Biochemist: The target is a BON domain-containing protein from Nitrospina: MLRWMSCALLTIALLLPVSTYARELRQPWQILIDSVTYLRGLPEVAWVRVEGHHVLIGWTEPPRRFRAINLTAAKYASRALPKEEVHIVSLRANQDEWHPGSDEPSLCTTAAIKGEIIKTNC

The starting design is a 76-residue minibinder: VSEYEYKYAKVRDAETGEIIAVVKVEVRRDEEGYPVLVFQASDEDVRKLRGRDFYLFYNYLKDGFPFEVRFRERLE

Predicted structure:
């Protein structure tokens, strides 16, 4: 009879508050990526990462125009997600552990909303 | 028909960078067709995650280009 309890326990386990973590994470990551897909087409870009409302660009060797690229990306991304303040962060490719709130400086960062730049050190 | 994609994601401690768990990740679509990520951890893995800031990672391919989506989470 313990084997029948195994079937019942499986059913009960599916209905009980199981201590499993189930996290449903809905965009904005898809909207942000779609707005700046072209960044990965640039030969100096090693990676692009999204975290929250931040787009992080990892430059192997930042080209002379990388600051302008950062500003343009901020306009595009903030138009695509107009209800949110968007941040475009330029980093060296070896700054893999950089995150929003790090003490380590970025190369530059631009904040924008609805296509308008709010703040930048680019 | 479900458009499930089953993968395993490494979970990293946000302070140390150490891999502390491997969890199942499923891509589902909501009623509007938007992708939703569902991260699922066993009870044992949940115990390892409690009280930590950790990163969950998802790799997204768009037009042949890879992008990394990172979520910083904390489980009470």

How does it sit?

Structural biologist: Every structure and binding effect here is a computational prediction, not a measurement. Binder strand 4 pairs with the target strand around Tyr21 to Leu25, and binder strand 6 with target Val48 and Val50. Between them, binder side chains meet a target helix bearing Trp29, Ile33 and Thr37. This design is the current lead until a variant improves on it.

Biochemist: How does Tyr58→Trp affect predicted affinity?

Structural biologist: Predicted affinity decreases. Either ring on binder strand 5 rests against target Trp29, but binder Pro66 loses its hydrogen bond to target Arg40. The larger ring may nudge the binder out of place.

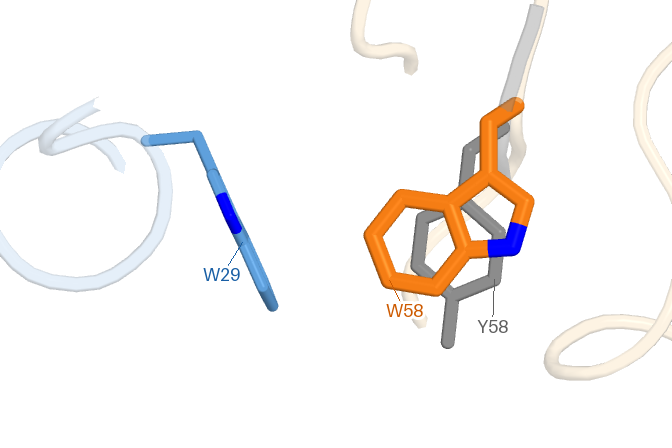
Tyr58→Trp beside target Trp29, with the old side chain gray, the new orange and target residues blue. In every panel, a dashed line is a polar contact in that particular model; some don't hold up in repeat predictions, and the text doesn't count them.

Biochemist: Is weaker binding predicted for Val69→Lys?

Structural biologist: Yes, it is predicted to be far weaker. The valine on strand 6 packs against target Trp29, and the variant has no reliable pose. A charge is probably unwelcome in this greasy spot.

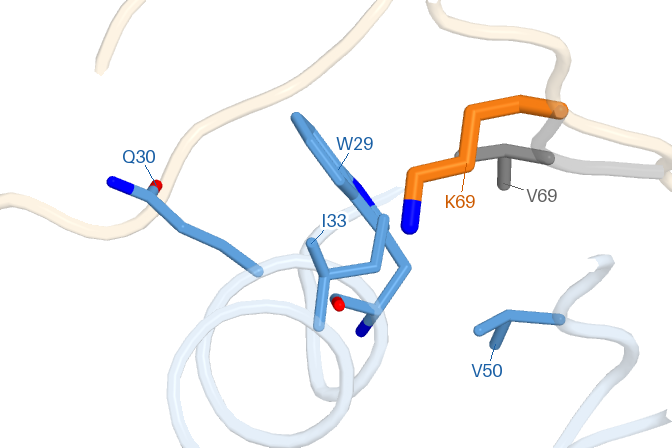
Val69→Lys laid onto the earlier pose, with target Trp29, Gln30, Ile33 and Val50.

Biochemist: Would you expect Asp43→Asn to help?

Structural biologist: No, predicted engagement seems unaffected. The aspartate on binder helix 1 only grazes target Ser19 and Thr20, and asparagine just Ser19, so the charge probably matters little.

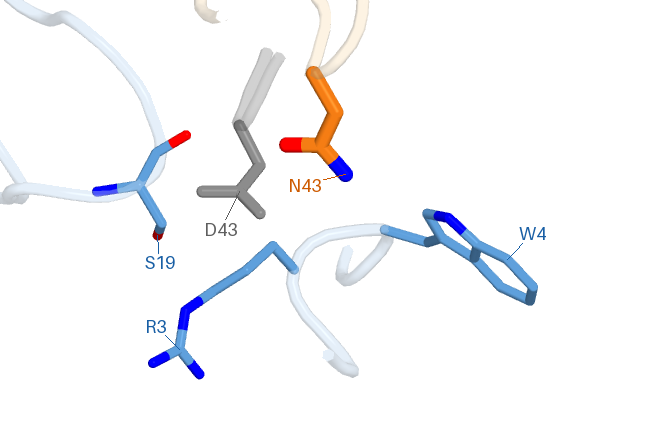
Asp43→Asn with target Arg3, Trp4 and Ser19.

Biochemist: What does Tyr60→Trp do?

Structural biologist: It lowers predicted affinity. The tyrosine on strand 5 lies against target Trp29, Gln30 and Ile33. Tryptophan gives up Gln30, suggesting that the bulkier ring fits this helix less well.

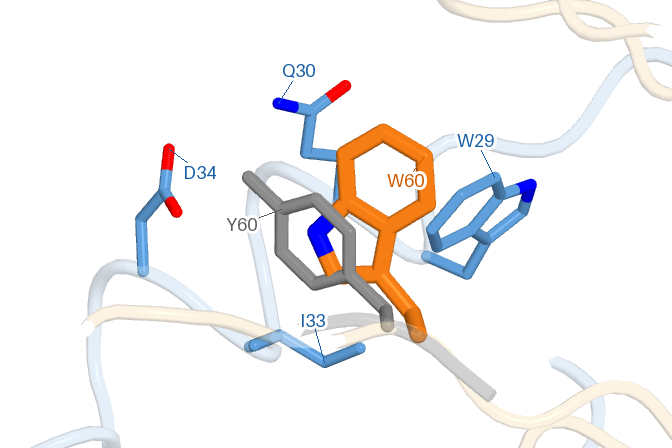
Tyr60→Trp with target Trp29, Gln30, Ile33 and Asp34.

Biochemist: Is Phe67→Met expected to bind less well than the current lead?

Structural biologist: Yes, weaker binding is predicted. The phenylalanine on strand 6 spans target Ile33, Thr37, Arg40 and Val48. Methionine yields no dependable pose, perhaps because a flexible chain cannot replace a broad ring.

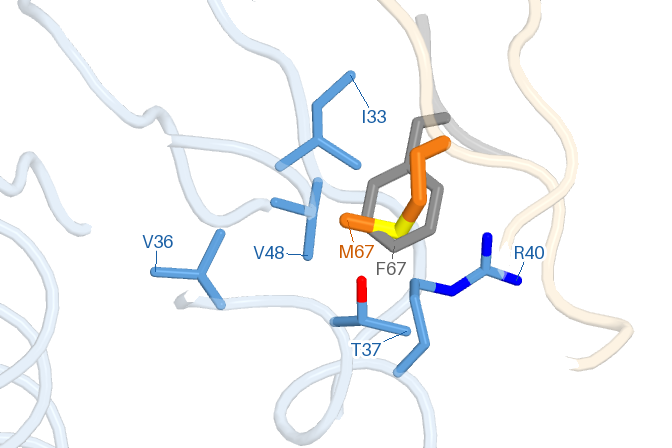
Phe67→Met with target Ile33, Val36, Thr37, Arg40 and Val48.

Biochemist: Would Leu37→Asp help the binder engage?

Structural biologist: No, it is expected to hinder. Both residues pair strand 4 with target Leu25 and touch target Trp29. Aspartate adds a hydrogen bond to Trp29, but that probably cannot repay stripping water from a charge.

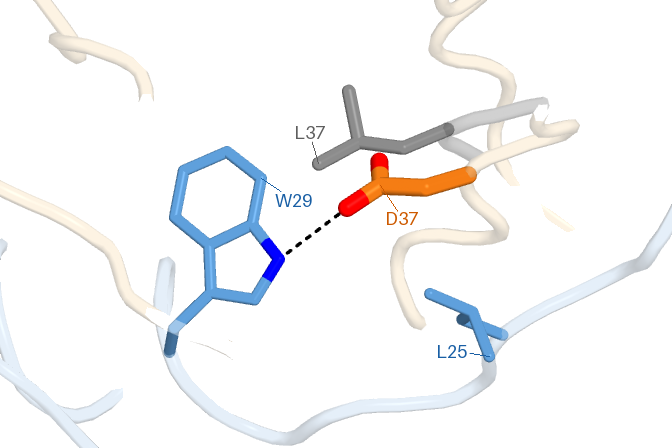
Leu37→Asp with target Leu25 and Trp29.

Biochemist: What is the effect of Glu68→Ala?

Structural biologist: Computed affinity drops. Strand 6 keeps its backbone bonds to target Val48 and Val50, but the salt bridge to target Arg49 goes. That loss plausibly contributes, though neighboring contacts also shift.

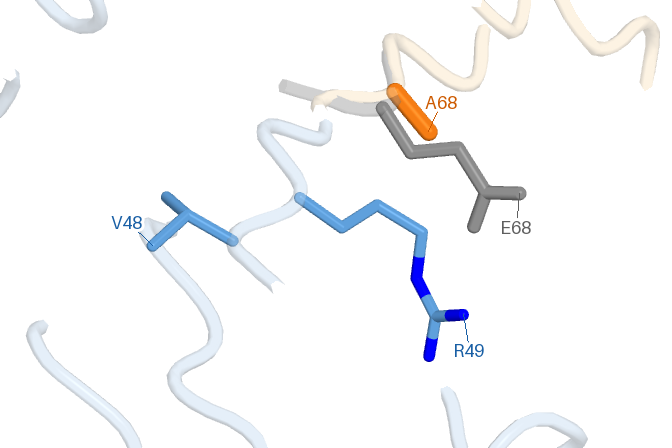
Glu68→Ala with target Val48 and Arg49.

Biochemist: Is a weaker binder expected with Phe67→Val?

Structural biologist: Yes, a much weaker one is predicted, with no trustworthy pose. Valine is hydrophobic but presumably too short to bridge target Ile33, Thr37, Arg40 and Val48 as the ring does.

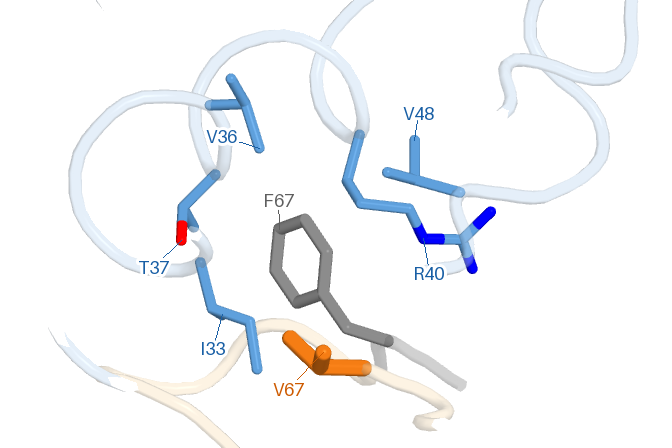
Phe67→Val with target Ile33, Val36, Thr37, Arg40 and Val48.

Biochemist: Should Glu73→Asp help?

Structural biologist: No, engagement looks unchanged in the prediction. The shorter acid on strand 6 keeps the salt bridge to target Arg23 and adds a hydrogen bond to target Tyr21. Gains and losses elsewhere may cancel.

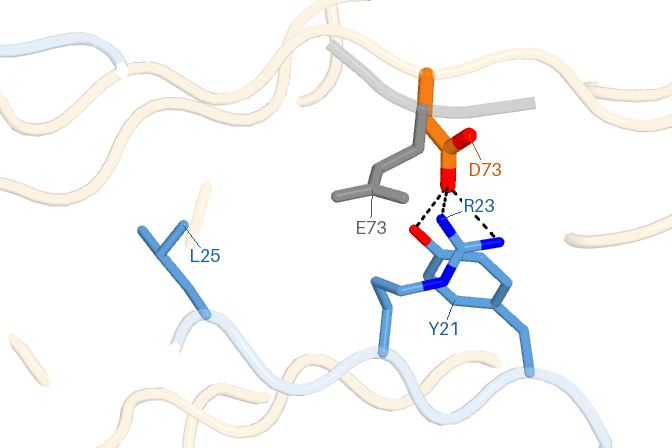
Glu73→Asp with target Tyr21, Arg23 and Leu25.

Biochemist: How does Pro35→Ser affect computed affinity?

Structural biologist: Predicted affinity rises sharply, making this the current lead. Proline on strand 4 packs against target Trp29 and Gln30 but has no backbone NH to donate. Serine keeps that packing, pairs its backbone with target Gln27 and hydrogen-bonds to Gln30. Extended strand pairing likely helps, and binder strand 3 gains contacts too.

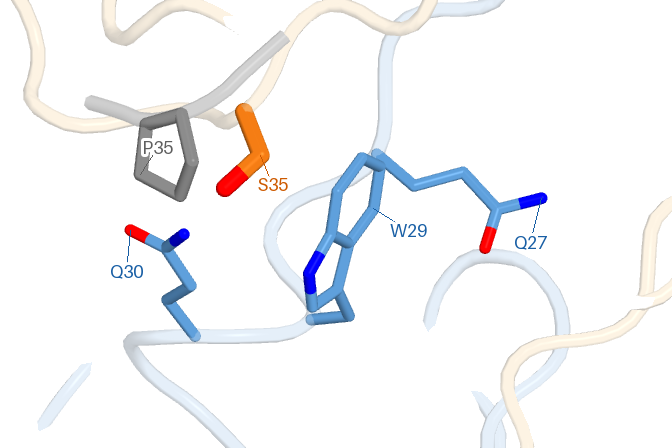
Pro35→Ser with target Gln27, Trp29 and Gln30, the old binder laid onto the new pose.

Biochemist: Would Phe67→Leu be expected to weaken that lead?

Structural biologist: Yes, the predicted loss is large. Leucine retains target Ile33 but lets go of target Thr37, Arg40 and Val48. Hydrophobicity alone seems insufficient here.

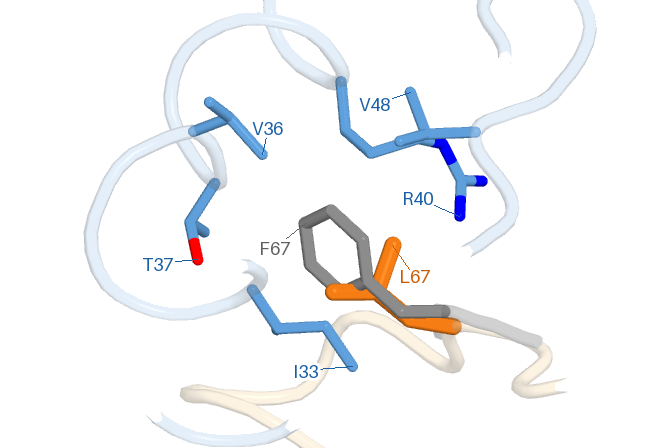
Phe67→Leu with target Ile33, Val36, Thr37, Arg40 and Val48.

Biochemist: Would you expect Ala41→Leu to aid engagement?

Structural biologist: Yes, it is predicted to help, and it joins Ser35 in the current lead. In the preceding lead, this strand 4 alanine only pairs its backbone with target Tyr21. Leucine also packs against that residue, probably burying more nonpolar surface.

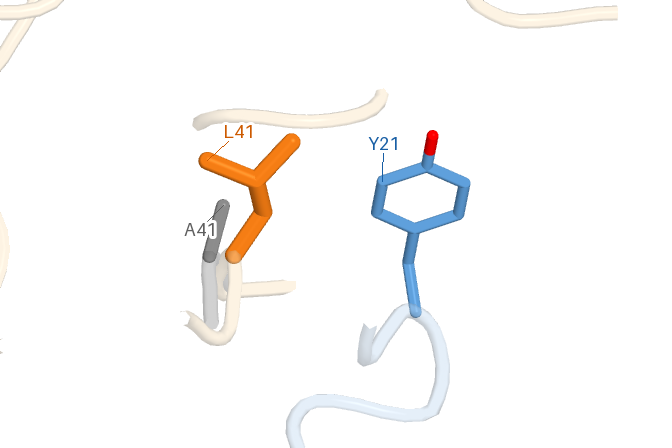
Ala41→Leu with target Tyr21.

Biochemist: What does Phe71→Ile do to predicted affinity?

Structural biologist: Modelled affinity increases, so this mutation is carried forward too. Phenylalanine on strand 6 now touches target Leu25, Gln27 and Trp29, while isoleucine keeps only the first two. The contacts don't explain the gain, though β-branched residues generally suit strands.

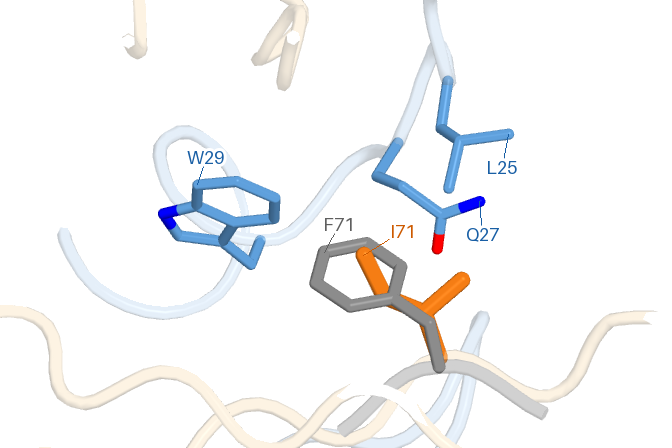
Phe71→Ile with target Leu25, Gln27 and Trp29.

Biochemist: On this lead, is weaker binding expected from Phe67→Met?

Structural biologist: Yes, computed binding is far weaker. Methionine reaches target Ile33 and Val48 but misses target Thr37 and Arg40, and binder Pro66 loses its bond to Arg40. Every replacement here points to a need for the ring's breadth.

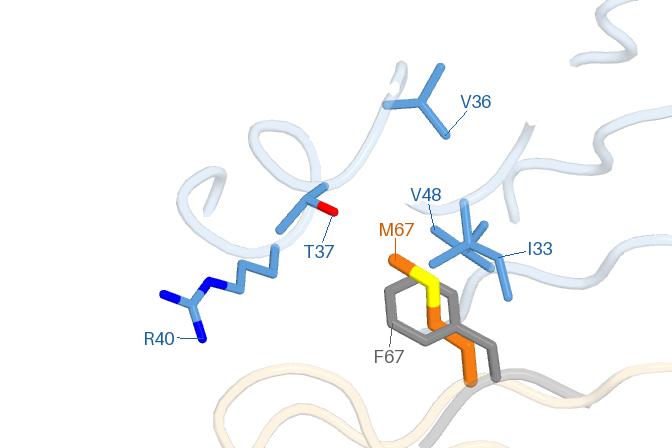
Phe67→Met with target Ile33, Val36, Thr37, Arg40 and Val48.

Biochemist: Would Ser35→Ala help?

Structural biologist: No, it should hinder predicted engagement. Alanine preserves the backbone pairing with target Gln27 but loses serine's hydrogen bonds to target Gln30. This suggests the hydroxyl contributes, beyond simply replacing proline.

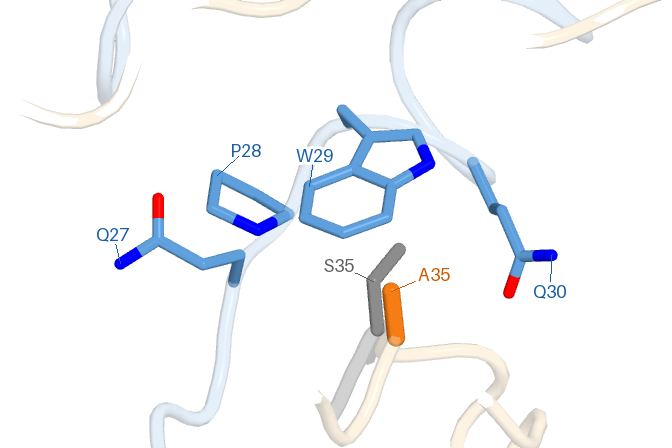
Ser35→Ala with target Gln27, Pro28, Trp29 and Gln30.

Biochemist: What effect does Phe39→Met have?

Structural biologist: There is no discernible effect on computed affinity. Both residues pair strand 4 with target Arg23 and pack against it and target Leu25, so an aromatic ring appears dispensable here.

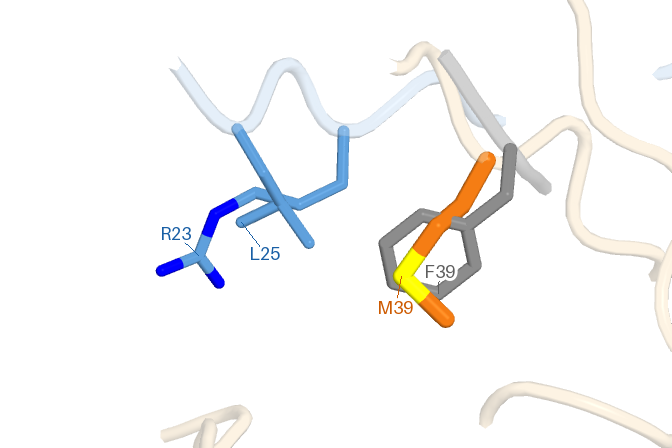
Phe39→Met with target Arg23 and Leu25.

Biochemist: Is Ser35→Trp predicted to bind less well than the current lead?

Structural biologist: Yes, much weaker binding is expected. Pairing with target Gln27 and one hydrogen bond to target Gln30 survive, but binder Val27 and Arg29 lose their hold on the target helix. The bulk probably pushes strand 3 away.

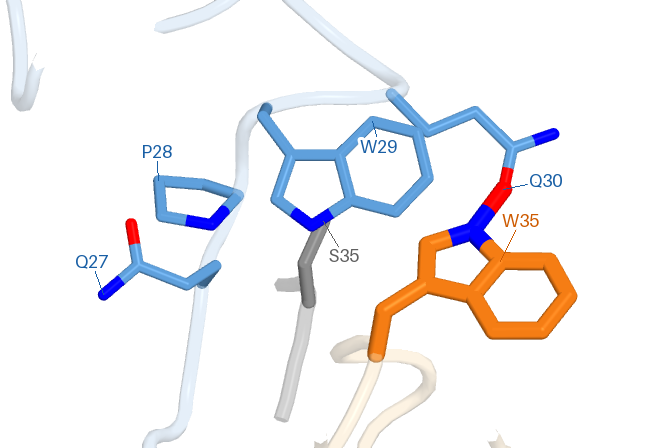
Ser35→Trp with target Gln27, Pro28, Trp29 and Gln30.

Biochemist: Would you expect Lys62→Ser to help?

Structural biologist: No, it is predicted to hinder. The lysine on strand 5 lies along target Ile33 and Thr37 and forms a salt bridge with target Asp34. Serine trades these for a hydrogen bond to target Arg40, apparently a poor exchange.

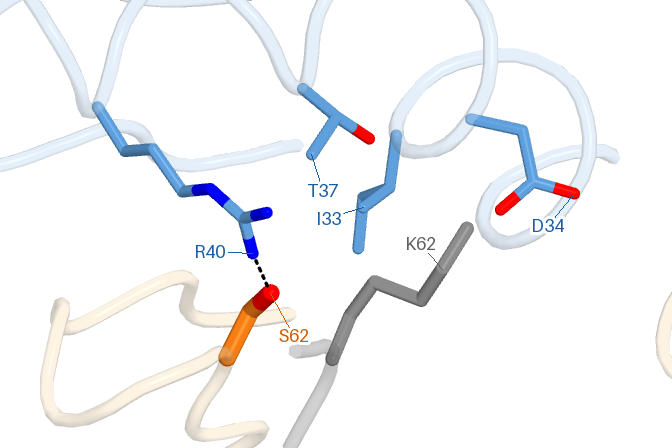
Lys62→Ser with target Ile33, Asp34, Thr37 and Arg40.

Biochemist: Which design is best overall?

Structural biologist: Pro35→Ser/Ala41→Leu/Phe71→Ile, which is predicted to bind far better than the start, with a confidently modelled interface.

Its sequence is: VSEYEYKYAKVRDAETGEIIAVVKVEVRRDEEGYSVLVFQLSDEDVRKLRGRDFYLFYNYLKDGFPFEVRIRERLE

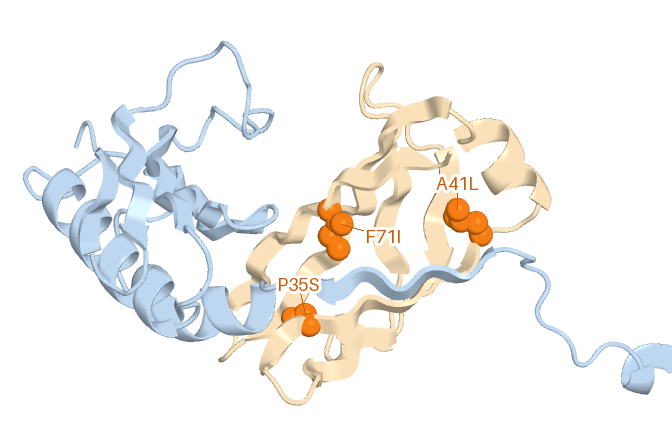
The final complex, target pale blue and binder pale orange, with side chains that differ from the start as orange spheres.

Biochemist: So what does this target want from a binder?

Structural biologist: The predictions favor backbone pairing along two target strands, with close packing on the helix between them. On binder strand 4, they favor a small hydrogen-bonding serine at 35 facing target Gln30, leucine at 41 against target Tyr21, and either phenylalanine or methionine at 39.

Binder Phe67 is preferred over every substitute tried for covering target Ile33, Thr37, Arg40 and Val48. Binder Leu37, Tyr58, Tyr60 and Val69 surround target Trp29, and isoleucine suits binder position 71 beside target Leu25. Complementary charges are favored too: binder Lys62 with target Asp34, and binder Glu68 with target Arg49.

On the binder, the predictions argue against charges at 37 or 69, tryptophan at 35, 58 or 60, proline at 35, and smaller side chains at 62, 67 or 68.